A site that mixes aromatic and aliphatic side chains with charged ones sets a binder two tasks at once: it must cover nonpolar surface while leaving polar groups with water or a partner. The target here, a bacterial SCP2 domain-containing protein, presents such a site to an 89-residue minibinder. All structures and outcomes below are computed, so they are plausible predictions that no measurement has confirmed.

Target sequence: MPSSHNSKVTIEQIIKKLPSRFQPDQAGETSAIFQFKITDKFPFYFDISNQECRIHQSEHEDPNITLTMREHTFIALMSGDIDGMSAFMKGDLKAQGNVILATSLSKLFKRKAADRKKLST

Starting binder sequence: NEIEREGEALRRRITRHANRLDAIIDALEERLDIVRRKLAAGAPGRRELIRERRILRAKLFVLYLDLALAEYALEVTKIREQIKKEQHN

This is the structural model for those sequences.
């Protein structure tokens, strides 16, 4: 029998697709650099400005928010296996930055209002 | 099928977590507004109010980041399912 292939979603695939889910109508005048330091893989950051979101696979000189973690933690978070509070409490996720910009980040990828207001009579 | 049922269960769990975060954030923002107004008005206990403001800001920072990560995870689950469907033929 031929062997089966398990398709694994890689960090590169996740990063490449996330900008397409960015909601520019939620961005307003937001301008921010969100740095991810994946210590056993590679760093990347979101550059959000002018209602656009771009991903760069490098370390920015002066990010506004920095999240630091190992690759397995990033995949677990993105898979929903662990939430950010749990990862933070365990020391698997470290975060530095501006709370005002963290508020903005949470809005930029939030589900559409129609999806949140799904209560019918 | 089982892949779709598991994905829906996962998205429901992440959504419940995000909704809990929204509620906690709302409560802490209300308290932060009260603390800010008391400081602006010169209320007694200034040192304690400043300490509470710092604590509230630190909690809110983590909560907003967790909320952003939950929303990212919801989008990632959709991306992963799309990739699996395209590979399945």
């Amino acid at each position: 029998m031929p062997s089966s292939h398990n398709s694994k979603v890689t960090i590169e695939q996740i990063i490449k697709k996330l900008p397409s889910r960015f909601q520019p109508d939620q961005a307003g005048e937001t301008s921010a650099i969100f740095q991810f330091k994946i210590t056993d893989k590679f760093p990347f950051y979101f550059d959000i400005s002018n209602q656009e979101c771009r991903i760069h696979q490098s370390e920015h000189e002066d990010p506004n928010i920095t999240l630091t973690m190992r690759e397995h933690t990033f995949i677990a978070l993105m898979s929903g296996d662990i939430d950010g509070m749990s990862a933070f409490m365990k020391g698997d996720l470290k975060a530095q930055g501006n709370v005002i910009l963290a508020t903005s980040l949470s809005k930029l990828f939030k589900r559409k209002a129609a999806d949140r207001k799904k209560l019918s009579t | 099928n089982e892949i779709e049922r598991e994905g829906e269960a996962l998205r429901r769990r992440i959504t419940r977590h995000a909704n809990r975060l929204d509620a906690i954030i709302d409560a802490l923002e209300e308290r932060l507004d009260i603390v800010r107004r008391k400081l602006a008005a010169g209320a007694p206990g200034r040192r304690e109010l400043i300490r509470e403001r710092r604590i509230l800001r630190a909690k809110l920072f983590v909560l907003y980041l967790d909320l952003a990560l939950a929303e990212y995870a919801l989008e990632v689950t959709k991306i992963r399912e799309q990739i699996k469907k395209e590979q399945h033929n």

The binder makes most of its contacts through its second helix, from Phe61 to Arg80, with a smaller contribution from its first. Each variant is made from, and compared with, the parent sequence, meaning the best design so far.

A binder with L65F and D66L is predicted to be a far weaker hit than the starting sequence. Originally, binder Leu65 rests against target Ile65 and Ala102, while binder Asp66 hydrogen-bonds to the backbone of target Gly84 and Met85. Leucine's side chain cannot make those bonds and phenylalanine needs more room, either of which could explain why the variant has no reliable placement.

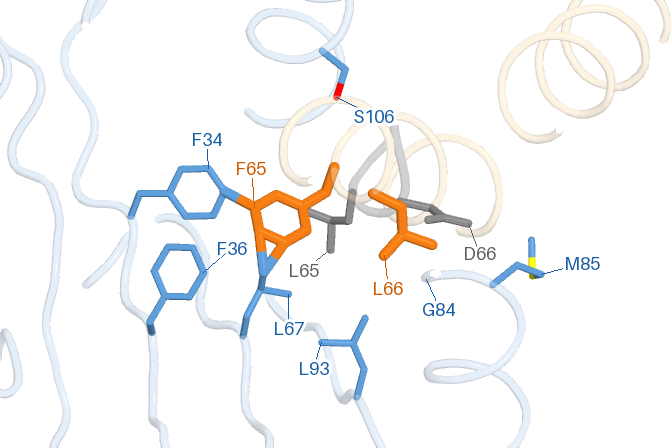
L65F and D66L, with old side chains in gray, new ones in orange, and target residues including Gly84, Met85 and Leu93 in blue. Throughout, dashed lines are the polar contacts of just the one model drawn; the text counts only contacts that most of the models share.

The model says L69W with E71V greatly weakens the interface, leaving the binding geometry uncertain. Binder Leu69 only grazes target Leu67, Met78 and their neighbors, but light contact need not mean room for tryptophan. Valine also forfeits binder Glu71's salt bridge and backbone hydrogen bond with target Arg111. The starting sequence remains the parent.

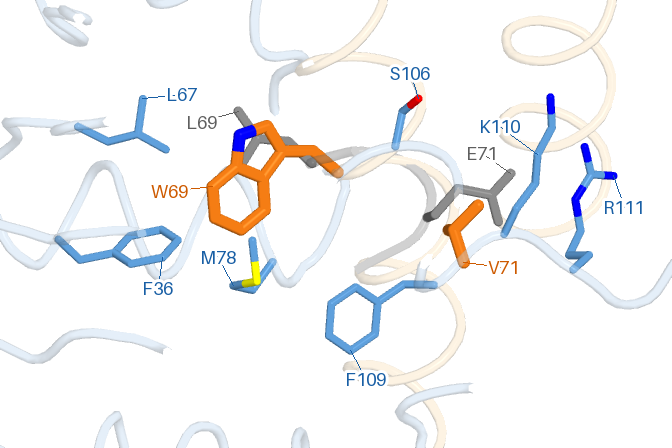
L69W and E71V laid onto the parent's pose, near target Leu67, Met78 and Arg111.

The Y72F and A73V mutant should bind far more avidly, and it becomes the parent sequence. Binder Tyr72 lies against target Phe46, Met78 and Phe109; in a shifted pose, Phe72 exchanges Phe109 for target Leu18 and Phe36. Binder Val73 keeps alanine's contact with target Met78. Removing a hydroxyl probably suits these nonpolar surroundings, although valine's added bulk may share the credit.

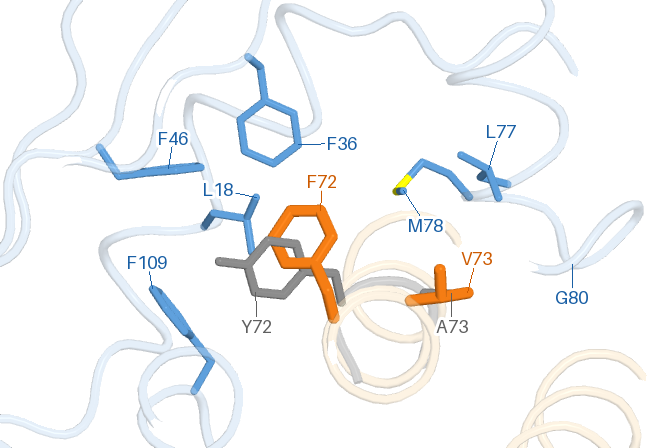
Y72F and A73V among target Leu18, Phe36, Phe46 and Met78.

With N19F and L69R, the binder is a far weaker predicted hit and finds no dependable pose. Binder Asn19, on the first helix, has no steady partner in the parent, while Leu69 brushes target Leu67, Gly84 and Leu93. Placing arginine's charge among leucines is a likely cost.

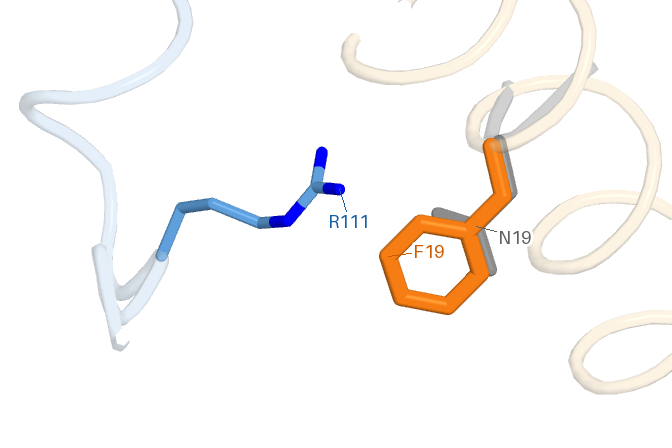
N19F laid onto the parent's pose, beside target Arg111.

According to the model, R13E with L65V weakens the interface. Binder Arg13 hydrogen-bonds to the backbone of target Gly80, whereas glutamate makes no lasting contact. Binder Leu65 now spans target Phe88, Leu93 and Ala95, but the shorter valine reaches only Ala95. Either loss could matter, and neither swap is kept.

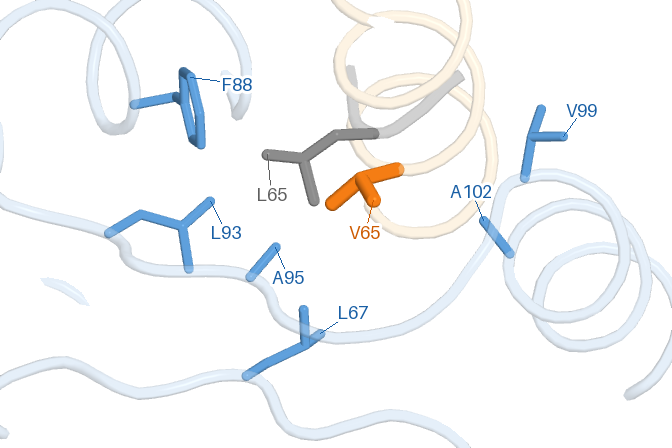
L65V with target Phe88, Leu93, Ala95 and Val99.

The E6D and L10I mutant should bind less avidly than the parent sequence. Both swaps lie on the binder's first helix, where position 6 has no steady target contact in either form. Binder Leu10 skims target Ser79 and Gly80, isoleucine only Ser79, and binder Glu75 loses touch with target Lys110. These small changes do not clearly explain the decline.

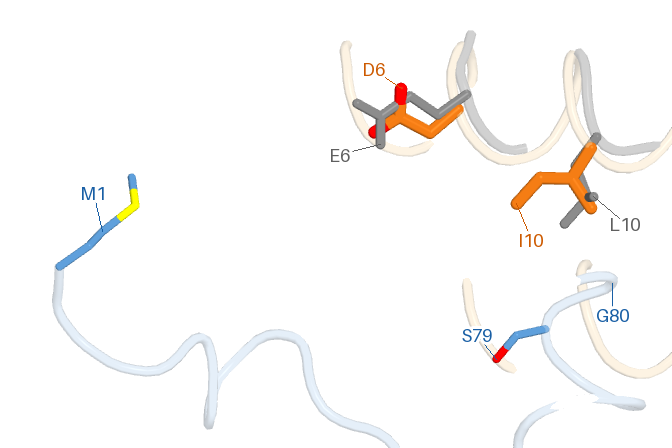
L10I and E6D with target Met1, Ser79 and Gly80.

A binder with F72M and E75Q is a comparable predicted hit, so the parent sequence stays. Binder Met72 retains target Phe36 and Met78, trading Leu18 and Phe46 for Phe109. Binder Gln75 replaces a salt bridge to target Arg21 with hydrogen bonds to that residue and the Phe109 backbone. The new interactions may roughly repay the lost ones.

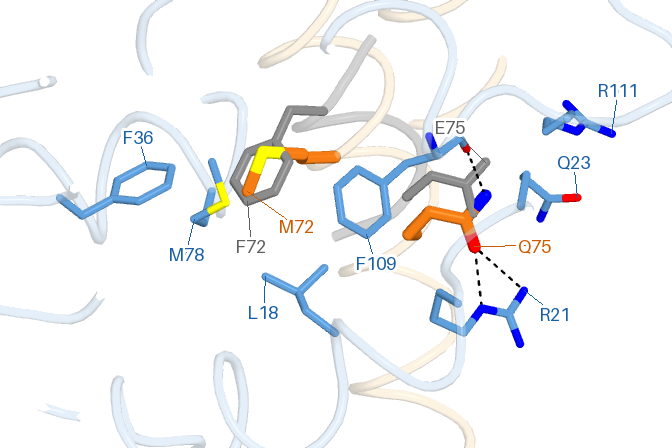
F72M and E75Q among target Arg21, Phe36, Met78 and Phe109.

In the model, L10Y, L63Y and F72L together weaken the interface greatly. Binder Tyr10 gains a hydrogen bond to the backbone of target Met78, and binder Tyr63 stays against target Met85. However, the pose shifts, and binder Leu72 keeps only target Leu18, losing Phe36, Phe46 and Met78. Withdrawal from that cluster may be the cost, though the tyrosines could be driving the shift.

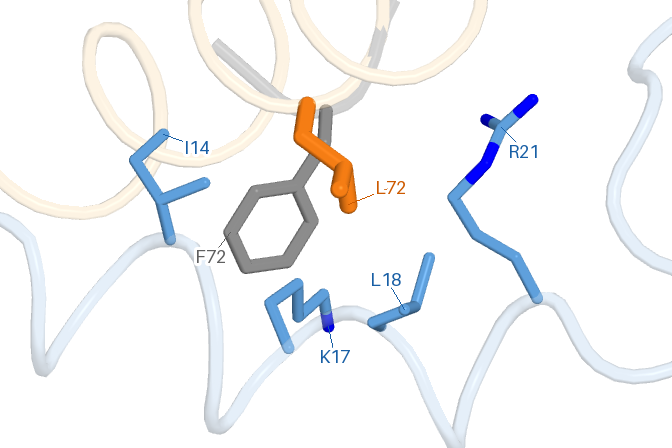
F72L, with the old binder laid onto the new pose, near target Ile14, Lys17, Leu18 and Arg21.

The D66T and I79V mutant should bind far less avidly, and its position on the target is unresolved. Threonine is polar but may not reproduce binder Asp66's hydrogen bonds to the target backbone. Valine also shortens binder Ile79, which lies against target Lys17, Leu18 and Arg21.

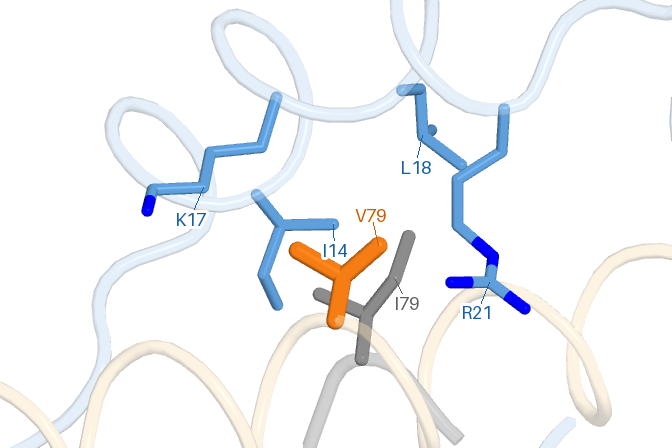
I79V with target Ile14, Lys17, Leu18 and Arg21.

A binder carrying D66Y, E71S and I79W is expected to be a far weaker hit. Large rings replace binder Asp66 and Ile79, while serine shortens Glu71, which in this parent touches target Ser106 and Lys107. Crowding and lost hydrogen bonds are plausible causes, but no trustworthy pose emerges to show them.

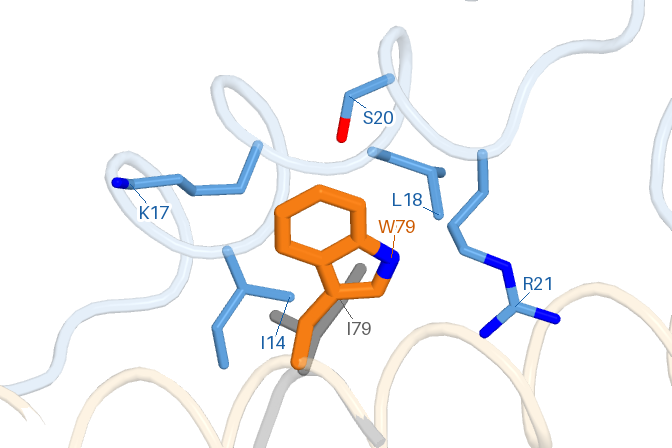
I79W with target Lys17, Leu18, Ser20 and Arg21.

The model finds that L65F with D66A severely weakens the interface, again without a settled pose. Alanine is unlikely to crowd anything, so bulk at binder position 66 cannot be the whole story. Every replacement there removes the carboxylate that engages target Gly84 and Met85, which suggests a common cause, although each comes with other swaps.

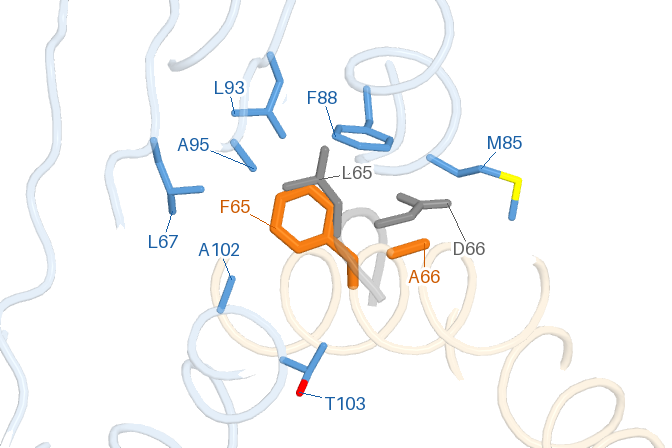
L65F and D66A among target Met85, Phe88, Leu93 and Ala95.

The G7F and R80Q mutant should bind more avidly, and both swaps enter the parent sequence. Binder Arg80 leans on target Ile14, whereas Gln80 meets target Val9 and hydrogen-bonds to the Met78 backbone. Binder Lys84 also gains a bond to the backbone of target Ser7. Like the glycine before it, binder Phe7 has no steady target contact, but it might help by stabilizing the first helix.

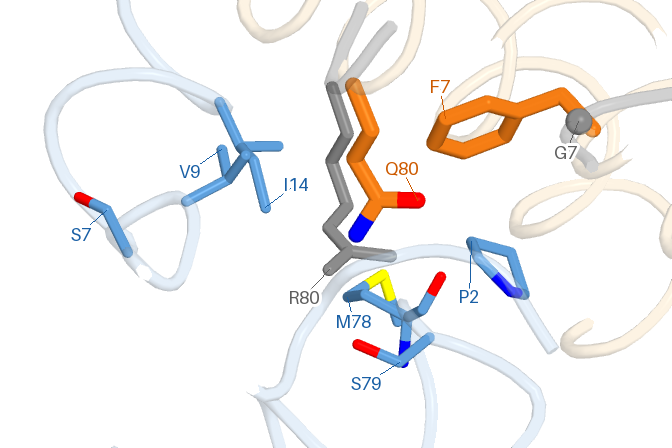
R80Q and G7F with target Ser7, Val9, Ile14 and Met78.

With V76E and Q80S, the binder is predicted to be a far weaker hit and cannot be placed with confidence. Binder Val76 sits against target Ile14 and Met78, where a carboxylate would probably shed water without compensation. Serine may also be too short to keep binder Gln80's contacts.

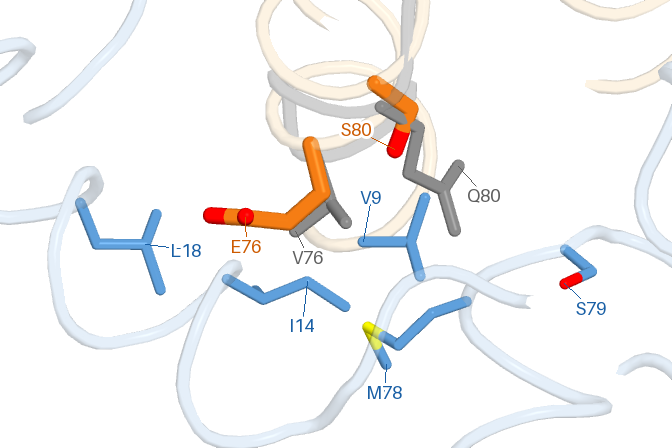
V76E and Q80S laid onto the parent's pose, near target Val9, Ile14 and Met78.

The model says A68F, K78P and Q87M greatly weaken the interface. Binder Ala68 fits against target Ala102 and Thr103; phenylalanine instead reaches target Phe34 and Leu67 in a shifted pose, and binder Tyr64 loses target Val99 and Ile100. Binder Pro78 retains little of lysine's contact with target Arg21, and binder Met87 loses glutamine's faint contacts. The larger residue at 68 may displace the helix, though proline could also distort it.

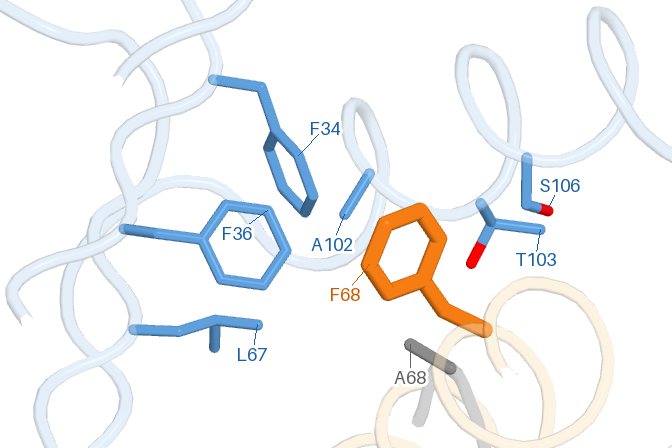
A68F among target Phe34, Leu67, Ala102 and Thr103.

The E75I, K78P and Q82E mutant should bind more avidly, and it becomes the parent sequence. Binder Ile75 gives up the salt bridge to target Arg21 but lies against Ser106 and Phe109. Binder Pro78 removes a positive charge near target Arg21 and touches that residue, Arg111 and Lys112. Binder Glu82 pairs with target Lys17, where glutamine had no stable partner. Packing and charge matching may both contribute, and the return of K78P shows that proline is tolerated here in some contexts.

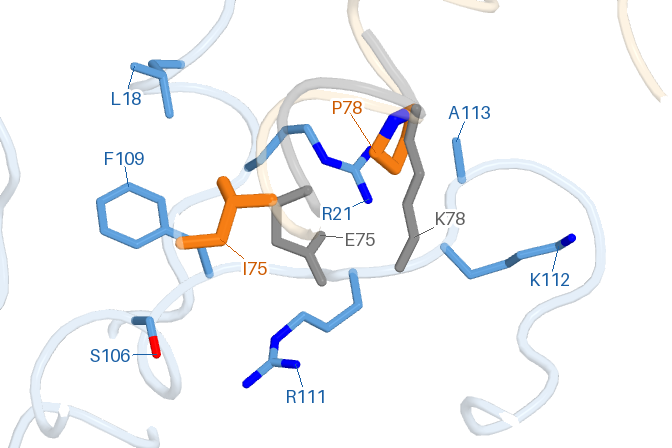
E75I and K78P with target Arg21, Ser106, Phe109, Arg111 and Lys112.

A binder with L65V and I75Q is a weaker predicted hit than the parent sequence. Binder Val65 again holds only target Ala95, giving up Phe88, Leu93 and Val99. Binder Gln75 loses target Ser106 but keeps Phe109 and hydrogen-bonds to its backbone. Both variants containing L65V decline, which points to leucine's reach without proving its role.

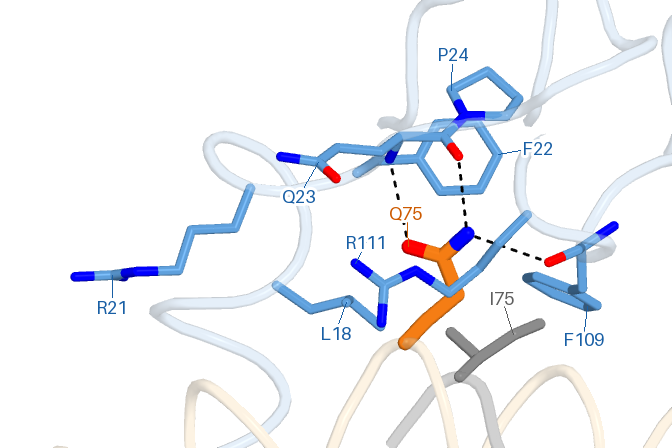
I75Q with target Leu18, Arg21, Phe109 and Arg111.

The model says I83V with K84W leaves the interface about as strong as before, and the swaps are not kept. Binder Val83 preserves isoleucine's contacts with target Val9, Gln13 and Lys17. Binder Trp84 only skims target Val9, against which lysine rests, while binder Glu86 gains a salt bridge to target Lys17. This end of the helix seems comparatively forgiving.

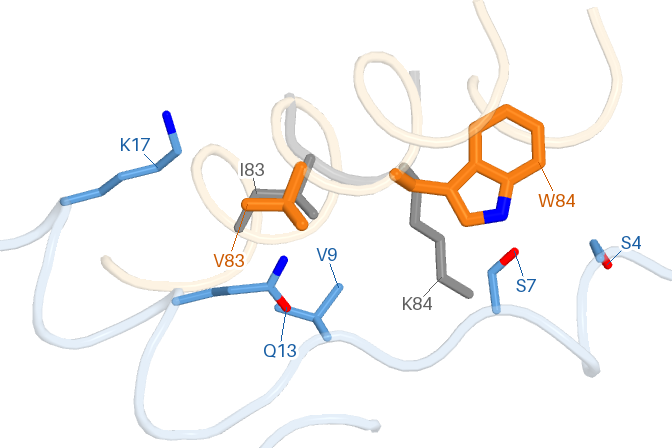
I83V and K84W with target Val9, Gln13 and Lys17.

The best design overall carries G7F, Y72F, A73V, E75I, K78P, R80Q and Q82E. It is predicted to bind far better than the start, with a confidently modelled interface.

Final binder sequence: NEIEREFEALRRRITRHANRLDAIIDALEERLDIVRRKLAAGAPGRRELIRERRILRAKLFVLYLDLALAEFVLIVTPIQEEIKKEQHN

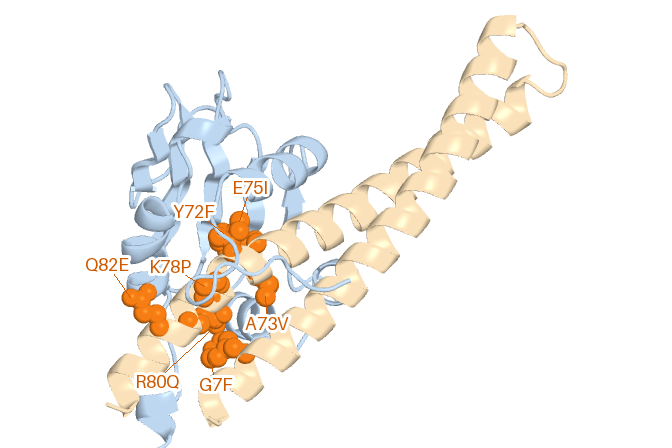
The whole final complex, with the target pale blue, the binder pale orange and side chains that differ from the start as orange spheres.

For this target, the predictions favor a helix with a nonpolar face of carefully matched sizes. Binder Phe61 and Leu65 cover target Phe88, Ala95 and Val99, and the small binder Ala68 fits against target Ala102 and Thr103. Binder Phe72 occupies the cluster around target Phe36, Phe46 and Met78, where methionine also appears acceptable. Binder Val73, Ile75, Val76 and Ile79 extend the face. Polar groups are favored where they have specific partners: binder Asp66 with the backbone of target Gly84 and Met85, and binder Glu82 with target Lys17.

Because the swaps come in groups, the cautions about single binder positions are inferences. The predictions argue against replacing Asp66, shortening Leu65, putting large rings at 68 or 69, and introducing charge at 69 or 76. They favor keeping that central fit intact while adjusting packing and charge toward the end of the helix, near the target's lysines and arginines.